Researcher: A phenylalanine stands out from a helix at the centre of this site, on the DUF7041 domain-containing protein from Entelegynae. Our binder is a nanobody, numbered sequentially rather than by an antibody scheme.

The target: MEEVSEVKIPAFTPSDPSMWFTMLESTFEIAVPKPITTFRTKYNHCFVSLPSETAMSVRDIIISPEKTDPYAQLKSEIISRCGENKTQELLVGEQHLDR

The starting nanobody: QVQLVESGGGLVQAGGSLRLSCAASGYTSSILVYGWFRQAPGKEREGVAAMISHLDLPLYADSVKGRFTISRDKGKNTVYLQMDSLKPEDTATYYCAAFTSLGGDEPYDQWGQGTQVTVSS

Here is the predicted structure of the unmutated complex.
């Protein structure tokens, strides 16, 4: 029997990347026929789900990823860089709405 | 397994142009990212450009942005690096690399043998 993942990757959510990674990693845990555990496979699924703007925001680590765990690096930098934008967007939005 | 073969290196005067090619063969559908790297003598290898396969999205290091262009011919499984406005500091051995879905120990797991680019002043 061919090993085919029954994975429904949720669409990337730039406004809450930490939650997206939580959902992604839950999807890895329940994958059929077995959980997805290798950093290479995790990287593959994360990578193909990224929109171009997000990929560009982390271009430096895509060009030159670290040797030990490129998935962990990619996850950390996406959360950090997109998390800053989320906080700034929320503060700006509150100012416009709250007079 | 993937094999990568670079070509197009040579000697060029400052301000000139050169086009590098990287022909990929084997299990090329496994390639997530094509990368171009360079290494000058006594320096660490550095990434200069990449192409994200599924997005056809070029990415560039700041040092070459605006001067180098990466492109791909999907029919020939070949990526190109067009290098314009070349400077003596671009002198290096240039390597094509692939980050494949089947790699193990290192992120870019497939590498070409390199092609020399020398930019004279």
């Amino acid at each position: 029997m061919e090993e085919v993942s029954e994975v429904k990757i949720p669409a990337f959510t730039p406004s809450d990347p930490s939650m997206w990674f939580t959902m992604l990693e839950s999807t890895f845990e329940i994958a059929v026929p077995k959980p997805i555990t290798t950093f290479r496979t995790k990287y593959n699924h994360c990578f193909v789900s990224l929109p171009s703007e997000t990929a560009m925001s982390v271009r430096d680590i895509i060009i030159s990823p670290e040797k030990t765990d490129p998935y962990a690096q990619l996850k950390s930098e996406i959360i950090s860089r997109c998390g800053e934008n989320k906080t700034q967007e929320l503060l700006v939005g509150e100012q416009h709405l709250d007079r | 397994q993937v094999q990568l073969v670079e070509s197009g290196g040579g000697l060029v005067q400052a301000g000139g142009s050169l086009r590098l090619s990287c022909a990929a063969s084997g299990y090329t559908s496994s390639i997530l990212v094509y990368g171009w790297f360079r290494q000058a003598p006594g320096k660490e290898r550095e990434g200069v450009a990449a192409m994200i396969s599924h997005l056809d999205l070029p990415l560039y290091a700041d040092s070459v942005k605006g001067r180098f262009t990466i492109s791909r011919d999907k029919g020939k499984n070949t990526v190109y690096l067009q290098m314009d406005s070349l400077k003596p500091e671009d002198t290096a051995t240039y390597y094509c690399a692939a980050f494949t879905s089947l790699g193990g120990d290192e992120p870019y797991d497939q590498w070409g043998q390199g092609t020399q680019v020398t930019v004279s002043s």

How do they meet?

Modeller: The structures are computed, as is every verdict on whether a mutation helps, harms or leaves binding alone; nothing is measured. That phenylalanine is the target's Phe47, contacted by the nanobody's Leu32, Val33, Ile52 and His54. CDR2 also covers target Met56, Ile62 and Ile63, while CDR3 lies along Arg40, Tyr43 and Pro65. Each step mutates the nanobody and is compared with the best design so far.

Researcher: What about Phe99 to Trp with Gly104 to Asp, in CDR3? Phe99 rests on target Arg40, Tyr43 and Pro65; Gly104 grazes Phe39 and Arg40.

Modeller: The modelled interface deteriorates, so neither stays. Asp104's backbone bonds to target Arg40, but Trp99 loses that residue. Elsewhere, packing on target Ile62 and a hydrogen bond to Asn44 disappear. The larger ring may displace its neighbours.

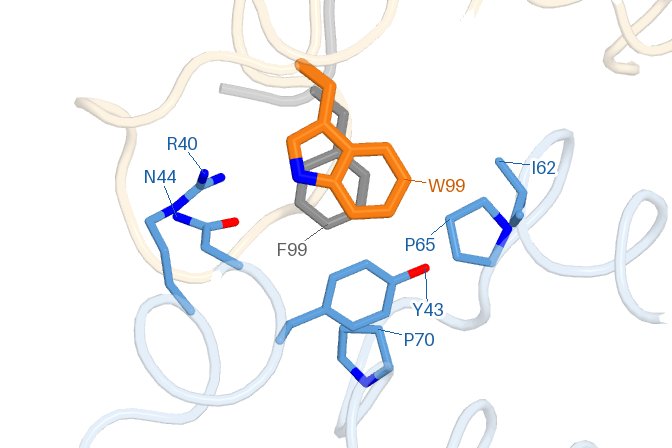
Phe99 to Trp near target Arg40, Tyr43 and Pro65, with the old side chain gray, the new one orange and target residues blue. In every panel, a dashed line is a polar contact in that particular model; the text counts only contacts that most of the models share.

Researcher: And Phe99 to Met with Leu59 to Ile? Leu59, in CDR2, covers target Met56, Arg59, Ile62 and Ile63.

Modeller: This pair outperforms the start in silico and is carried forward. Ile59 gives up target Met56, and Met99 keeps only Tyr43. Flexible methionine may fit more easily than a ring, but the lost contacts don't explain the gain.

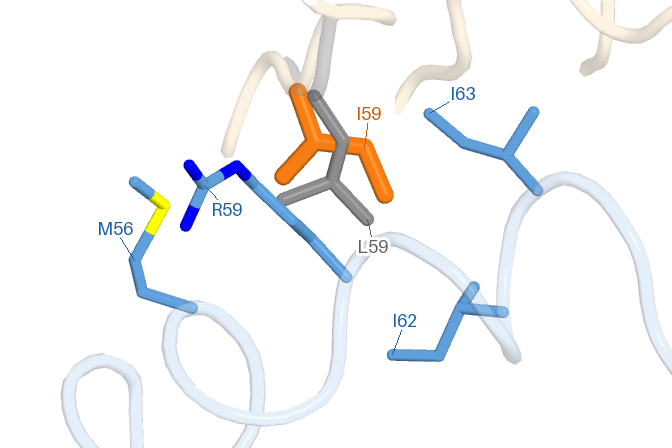
Leu59 to Ile beside target Met56, Arg59, Ile62 and Ile63.

Researcher: Ile59 to Thr, plus Ser101 to Lys? Ile59 sits against target Arg59, Ile62 and Ile63, and Ser101's backbone bonds to Asn44.

Modeller: The variant is predicted to bind far worse, and no reliable placement emerges. Threonine may be too small and polar for that greasy patch, or lysine may be repelled by target Arg40.

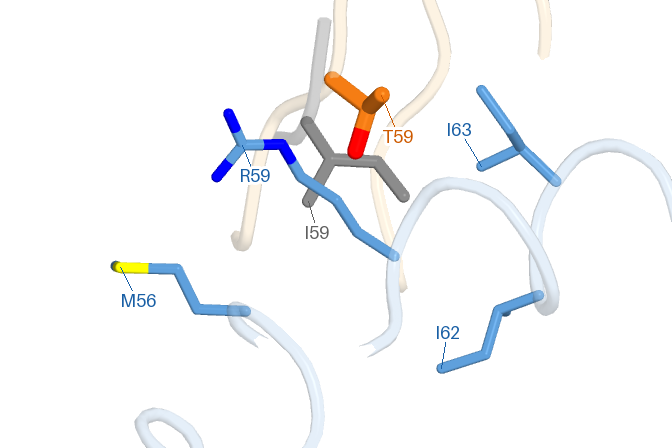
Ile59 to Thr beside target Arg59, Ile62 and Ile63.

Researcher: How do Leu55 to Phe and Gly104 to Asn fare? Leu55, in CDR2, brushes target Leu50, Pro51, Ser52 and Ala55; Gly104 still skims Phe39 and Arg40.

Modeller: They underperform badly in silico, leaving the pose uncertain. Both add bulk, and light contact need not mean spare room.

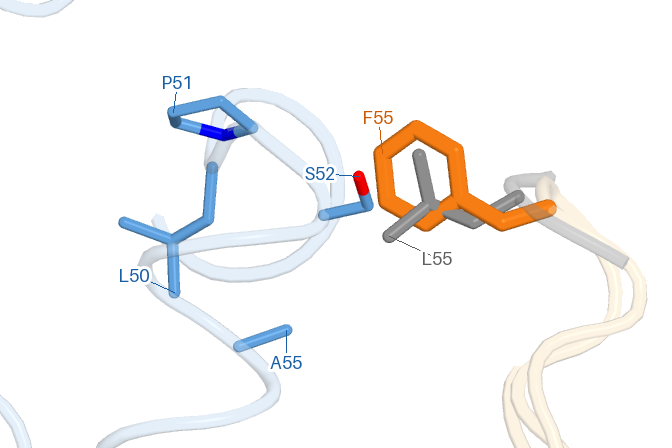
Leu55 to Phe near target Leu50, Pro51, Ser52 and Ala55.

Researcher: Take His54 to Gly with Pro107 to Tyr. His54 touches target Phe47 and Val48 and bonds to Val48's backbone. Pro107 meets Pro65 and Pro70, its backbone bonding to Arg40.

Modeller: The modelled interface deteriorates sharply, with no trustworthy arrangement. Glycine removes a hydrogen-bonding side chain, and losing proline probably loosens CDR3.

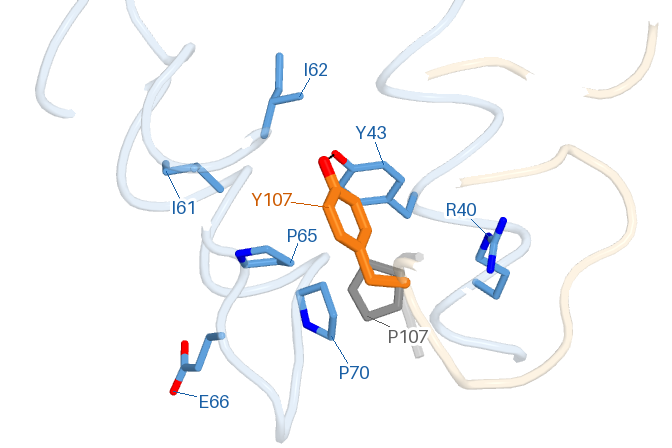
Pro107 to Tyr among target Arg40, Tyr43, Pro65 and Pro70.

Researcher: Leu55 to Ser and Asp105 to Gly? Leu55 lies lightly by target Pro51 and its neighbours, and Asp105 hardly reaches Phe39.

Modeller: Predicted binding is much worse, and the complex is unresolved. Serine removes hydrophobic surface and glycine adds flexibility; either could be responsible.

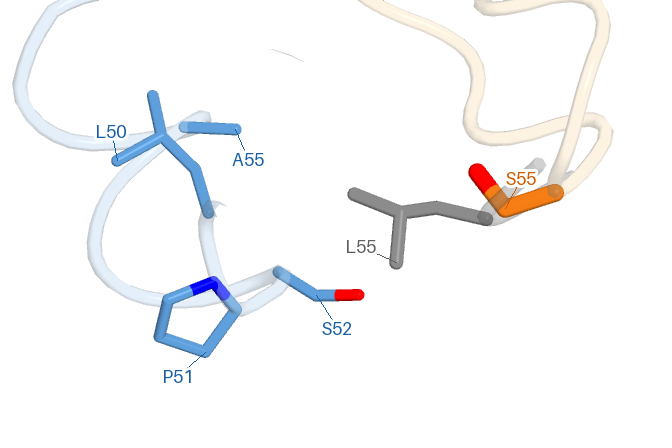
Leu55 to Ser near target Pro51, Ser52 and Ala55.

Researcher: Suppose Asp105 to Tyr, at that same faint contact, comes with Glu106 to Ile. Glu106's backbone bonds to target Arg40.

Modeller: In silico, that underperforms by a wide margin. Yet Tyr105 settles on target Phe39, Ile106 keeps the bond, and the nanobody's Thr100 adds another to Arg40. The contacts don't account for the loss.

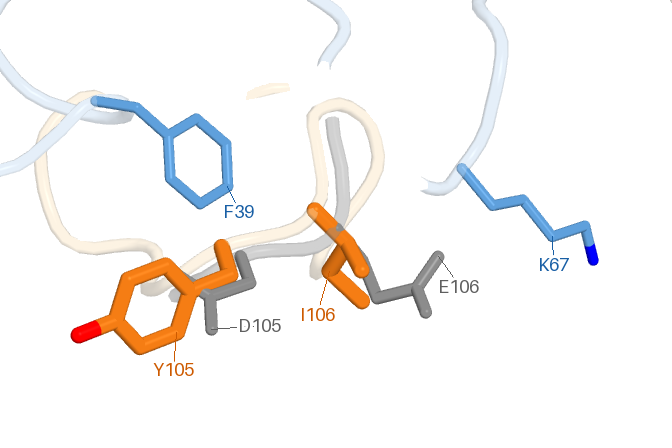
Glu106 to Ile and Asp105 to Tyr near target Phe39 and Lys67.

Researcher: What of Asp105 to Ser with Val33 to Ala? Asp105 only grazes target Phe39, while Val33, in CDR1, presses on Phe47.

Modeller: The modelled interface improves, and both are kept. Ala33 still touches target Phe47, and Met99 now joins it, perhaps using the space valine vacates. Ser105 skims target Pro70, Thr100's backbone bonds to Arg40, and Glu106 reaches Lys67. The credit can't be divided between the mutations.

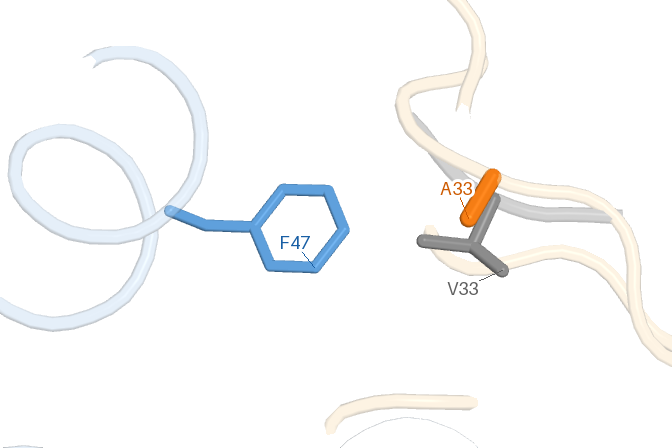
Val33 to Ala against target Phe47.

Researcher: Ile59 to Leu, alongside Leu102 to Ile? Ile59 contacts target Arg59, Ile62 and Ile63; Leu102 has no lasting partner.

Modeller: Predicted binding is essentially unchanged, so the best design so far stands. Leu59 recovers target Met56, the backbone of framework Gly47 bonds to target Ser64, and Ile102 stays unengaged. Either isomer seems to suit position 59.

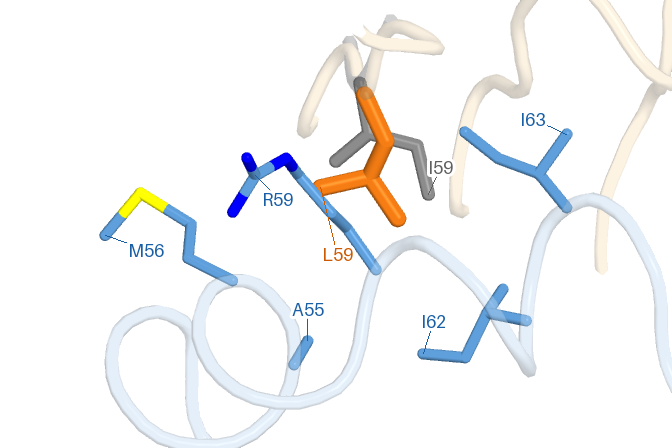
Ile59 to Leu beside target Met56, Arg59, Ile62 and Ile63.

Researcher: Consider Leu57 to Ile with Ser105 to Pro. Leu57, in CDR2, lies on target Ser52 and Met56; Ser105 is just within reach of Pro70.

Modeller: The design is predicted to bind far worse and finds no convincing position. Isoleucine branches close to the backbone and proline restricts it, so either might distort a loop.

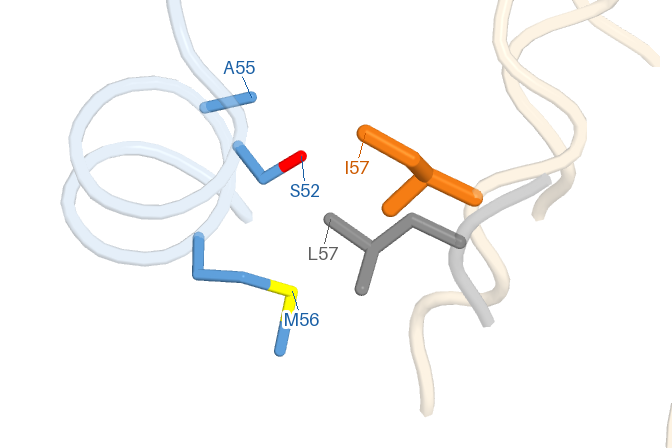
Leu57 to Ile near target Ser52, Ala55 and Met56.

Researcher: And Ile59 to Phe with Leu102 to His, one on the patch around target Ile62, the other without steady contact?

Modeller: The modelled interface deteriorates greatly. Phe59 adds target Ala55 and Met56, and His102 finds no partner, while the nanobody's Leu55 comes off target Pro51. The ring may push CDR2 out of place despite touching more.

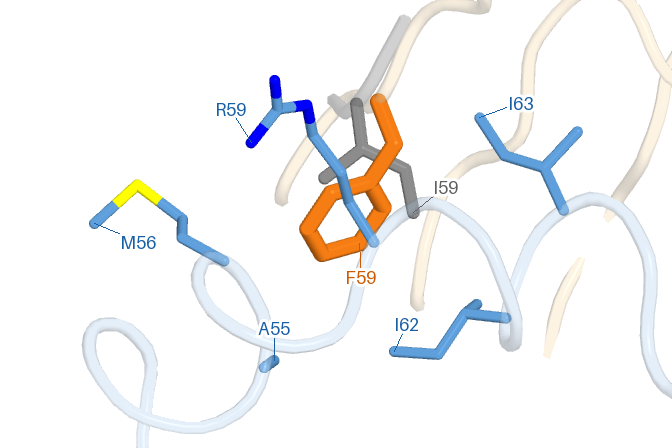
Ile59 to Phe among target Ala55, Met56, Arg59, Ile62 and Ile63.

Researcher: Leu55 to Val together with Leu57 to Ile? Leu55 by now rests on target Pro51 and Ser52, and Leu57 on Ser52 and Met56.

Modeller: They underperform heavily in silico, without a dependable pose. Both remain hydrophobic, which suggests that side-chain shape matters here.

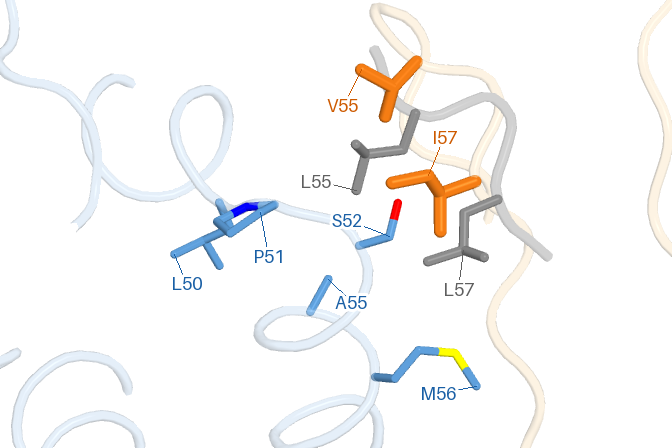
Leu57 to Ile and Leu55 to Val near target Pro51, Ser52 and Met56.

Researcher: With those same contacts in play, what about Leu55 to Asn and Leu57 to Met?

Modeller: Much worse binding is predicted, and the docking is uncertain. Asparagine is near leucine's size but polar, and methionine is greasy but unbranched, so perhaps neither reproduces its fit.

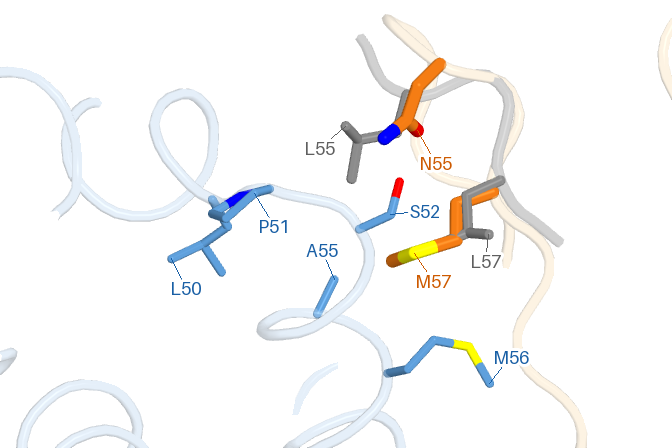
Leu57 to Met and Leu55 to Asn, laid onto the earlier design's pose, near target Pro51, Ser52 and Met56.

Researcher: Leu55 to Ile with Met99 to Leu? Leu55 covers target Pro51 and Ser52, and Met99 spans Tyr43 and Phe47.

Modeller: The modelled interface deteriorates severely, and no clear binding mode remains. Leucine may lack methionine's reach between the target's rings, though the change at 55 could be enough alone.

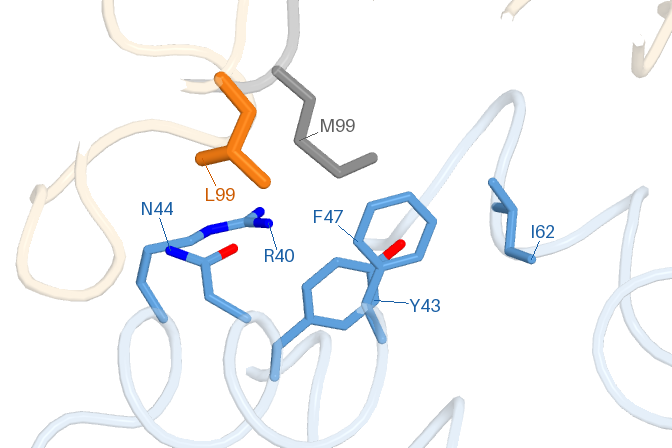
Met99 to Leu near target Tyr43 and Phe47.

Researcher: How about Ile59 to Leu with Asp109 to Asn? Ile59 sits on target Arg59, Ile62 and Ile63, and Asp109, in CDR3, forms a salt bridge with Arg40.

Modeller: This is predicted to bind better and becomes the best design so far. Leu59 regains target Met56, Gly47's backbone bonds to Ser64, and Pro107 gains Phe39. Asn109 only brushes target Arg40, and Gly104 loses its bond there. Leu59 brought no gain when paired with Ile102, which hints that Asn109 helps, perhaps by letting CDR3 resettle, but no variant isolates it.

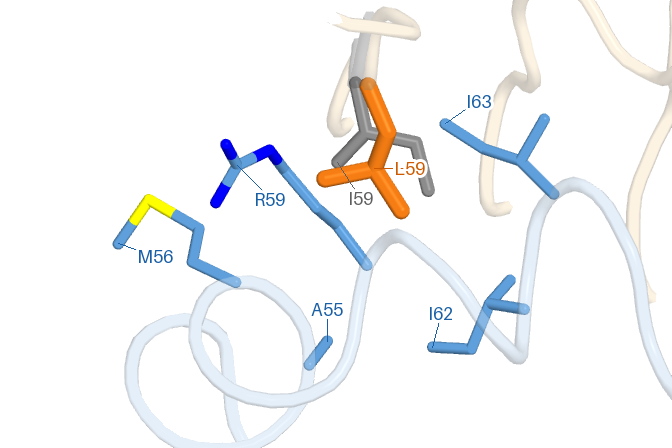
Ile59 to Leu among target Met56, Arg59, Ile62 and Ile63.

Researcher: Leu59 to Tyr and Leu102 to Phe? Leu59 spans the patch from target Met56 to Ile63, and Leu102 grazes Arg40.

Modeller: The pair underperforms drastically in silico, with no credible placement. As with phenylalanine, a ring at 59 may be too bulky, although position 102 changes both times.

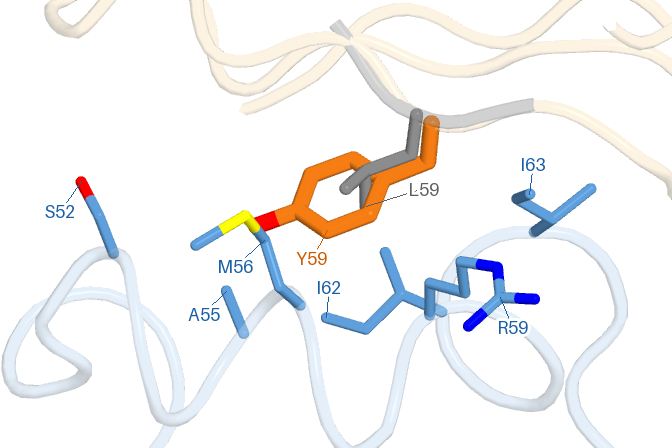
Leu59 to Tyr, laid onto the earlier design's pose, near target Met56, Arg59, Ile62 and Ile63.

Researcher: What happens with His54 to Met and Pro107 to Gln? His54 bonds to the backbone of target Val48 and Leu50. Pro107 nestles among Phe39, Tyr43, Pro65 and Pro70, its backbone bonding to Arg40.

Modeller: Binding is predicted to be far worse. Met54 touches target Val48 but makes neither hydrogen bond. Gln107 gains a bond to target Asn44 while losing Phe39 and Pro70, and CDR2 sheds contacts with Pro51 and Ile62. Histidine's polar ring and proline's compact one probably both help seat the loops.

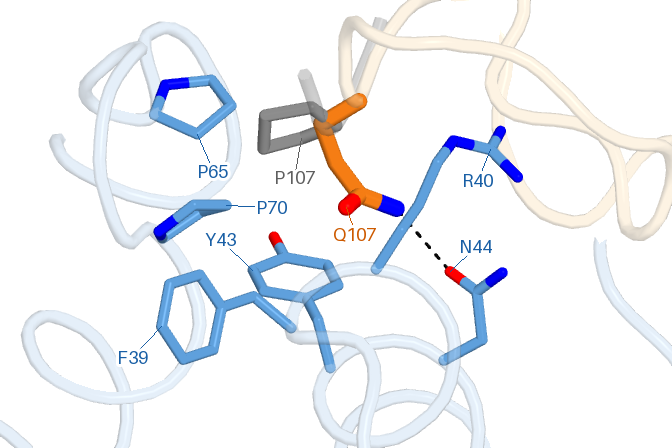
Pro107 to Gln among target Phe39, Arg40, Tyr43, Asn44, Pro65 and Pro70.

Researcher: And Leu32 to Phe with Leu102 to Gly? Leu32, in CDR1, lies against target Asn44, Phe47 and Val48, while Leu102 skims Arg40.

Modeller: The modelled interface deteriorates. Phe32 keeps the same partners and Gly102's backbone bonds to target Arg40, but Ser101 loses its bond to Asn44. The larger ring or the looser loop might cause that.

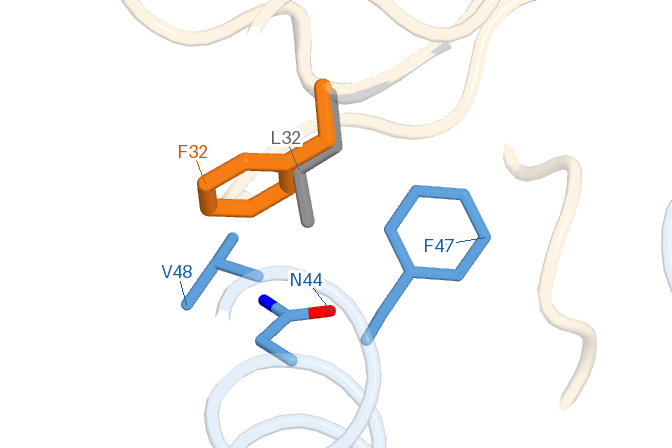
Leu32 to Phe against target Asn44, Phe47 and Val48.

Researcher: Which design comes out best overall?

Modeller: The one carrying Val33 to Ala, Phe99 to Met, Asp105 to Ser and Asp109 to Asn, with leucine restored at 59. It is predicted to bind far better than the start, with a confidently modelled interface.

Its sequence: QVQLVESGGGLVQAGGSLRLSCAASGYTSSILAYGWFRQAPGKEREGVAAMISHLDLPLYADSVKGRFTISRDKGKNTVYLQMDSLKPEDTATYYCAAMTSLGGSEPYNQWGQGTQVTVSS

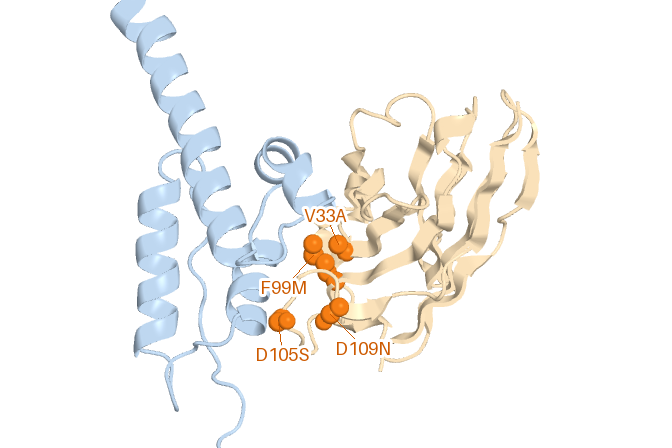
The whole final complex, with the target pale blue, the nanobody pale orange and side chains that differ from the start as orange spheres.

Researcher: So what does this target want from a binder?

Modeller: The predictions favor closely fitted, mostly aliphatic side chains, though paired mutations make each preference an inference. Around target Phe47, they favor leucine at nanobody position 32, small alanine at 33 and flexible methionine at 99. In CDR2, they favor histidine at 54 to bond with the target's backbone, leucines at 55 and 57 along Pro51, Ser52 and Met56, and leucine or isoleucine at 59 over Ile62 and Ile63. In CDR3, they favor proline at 107 and backbone hydrogen bonds to target Arg40 and Asn44, with neutral residues at 105 and 109; the salt bridge to Arg40 appears dispensable.

They disfavor aromatic rings at 32, 59 and 99, larger residues at 104, and replacing His54, Pro107, Leu55 or Leu57, even when the leucine swap looks conservative.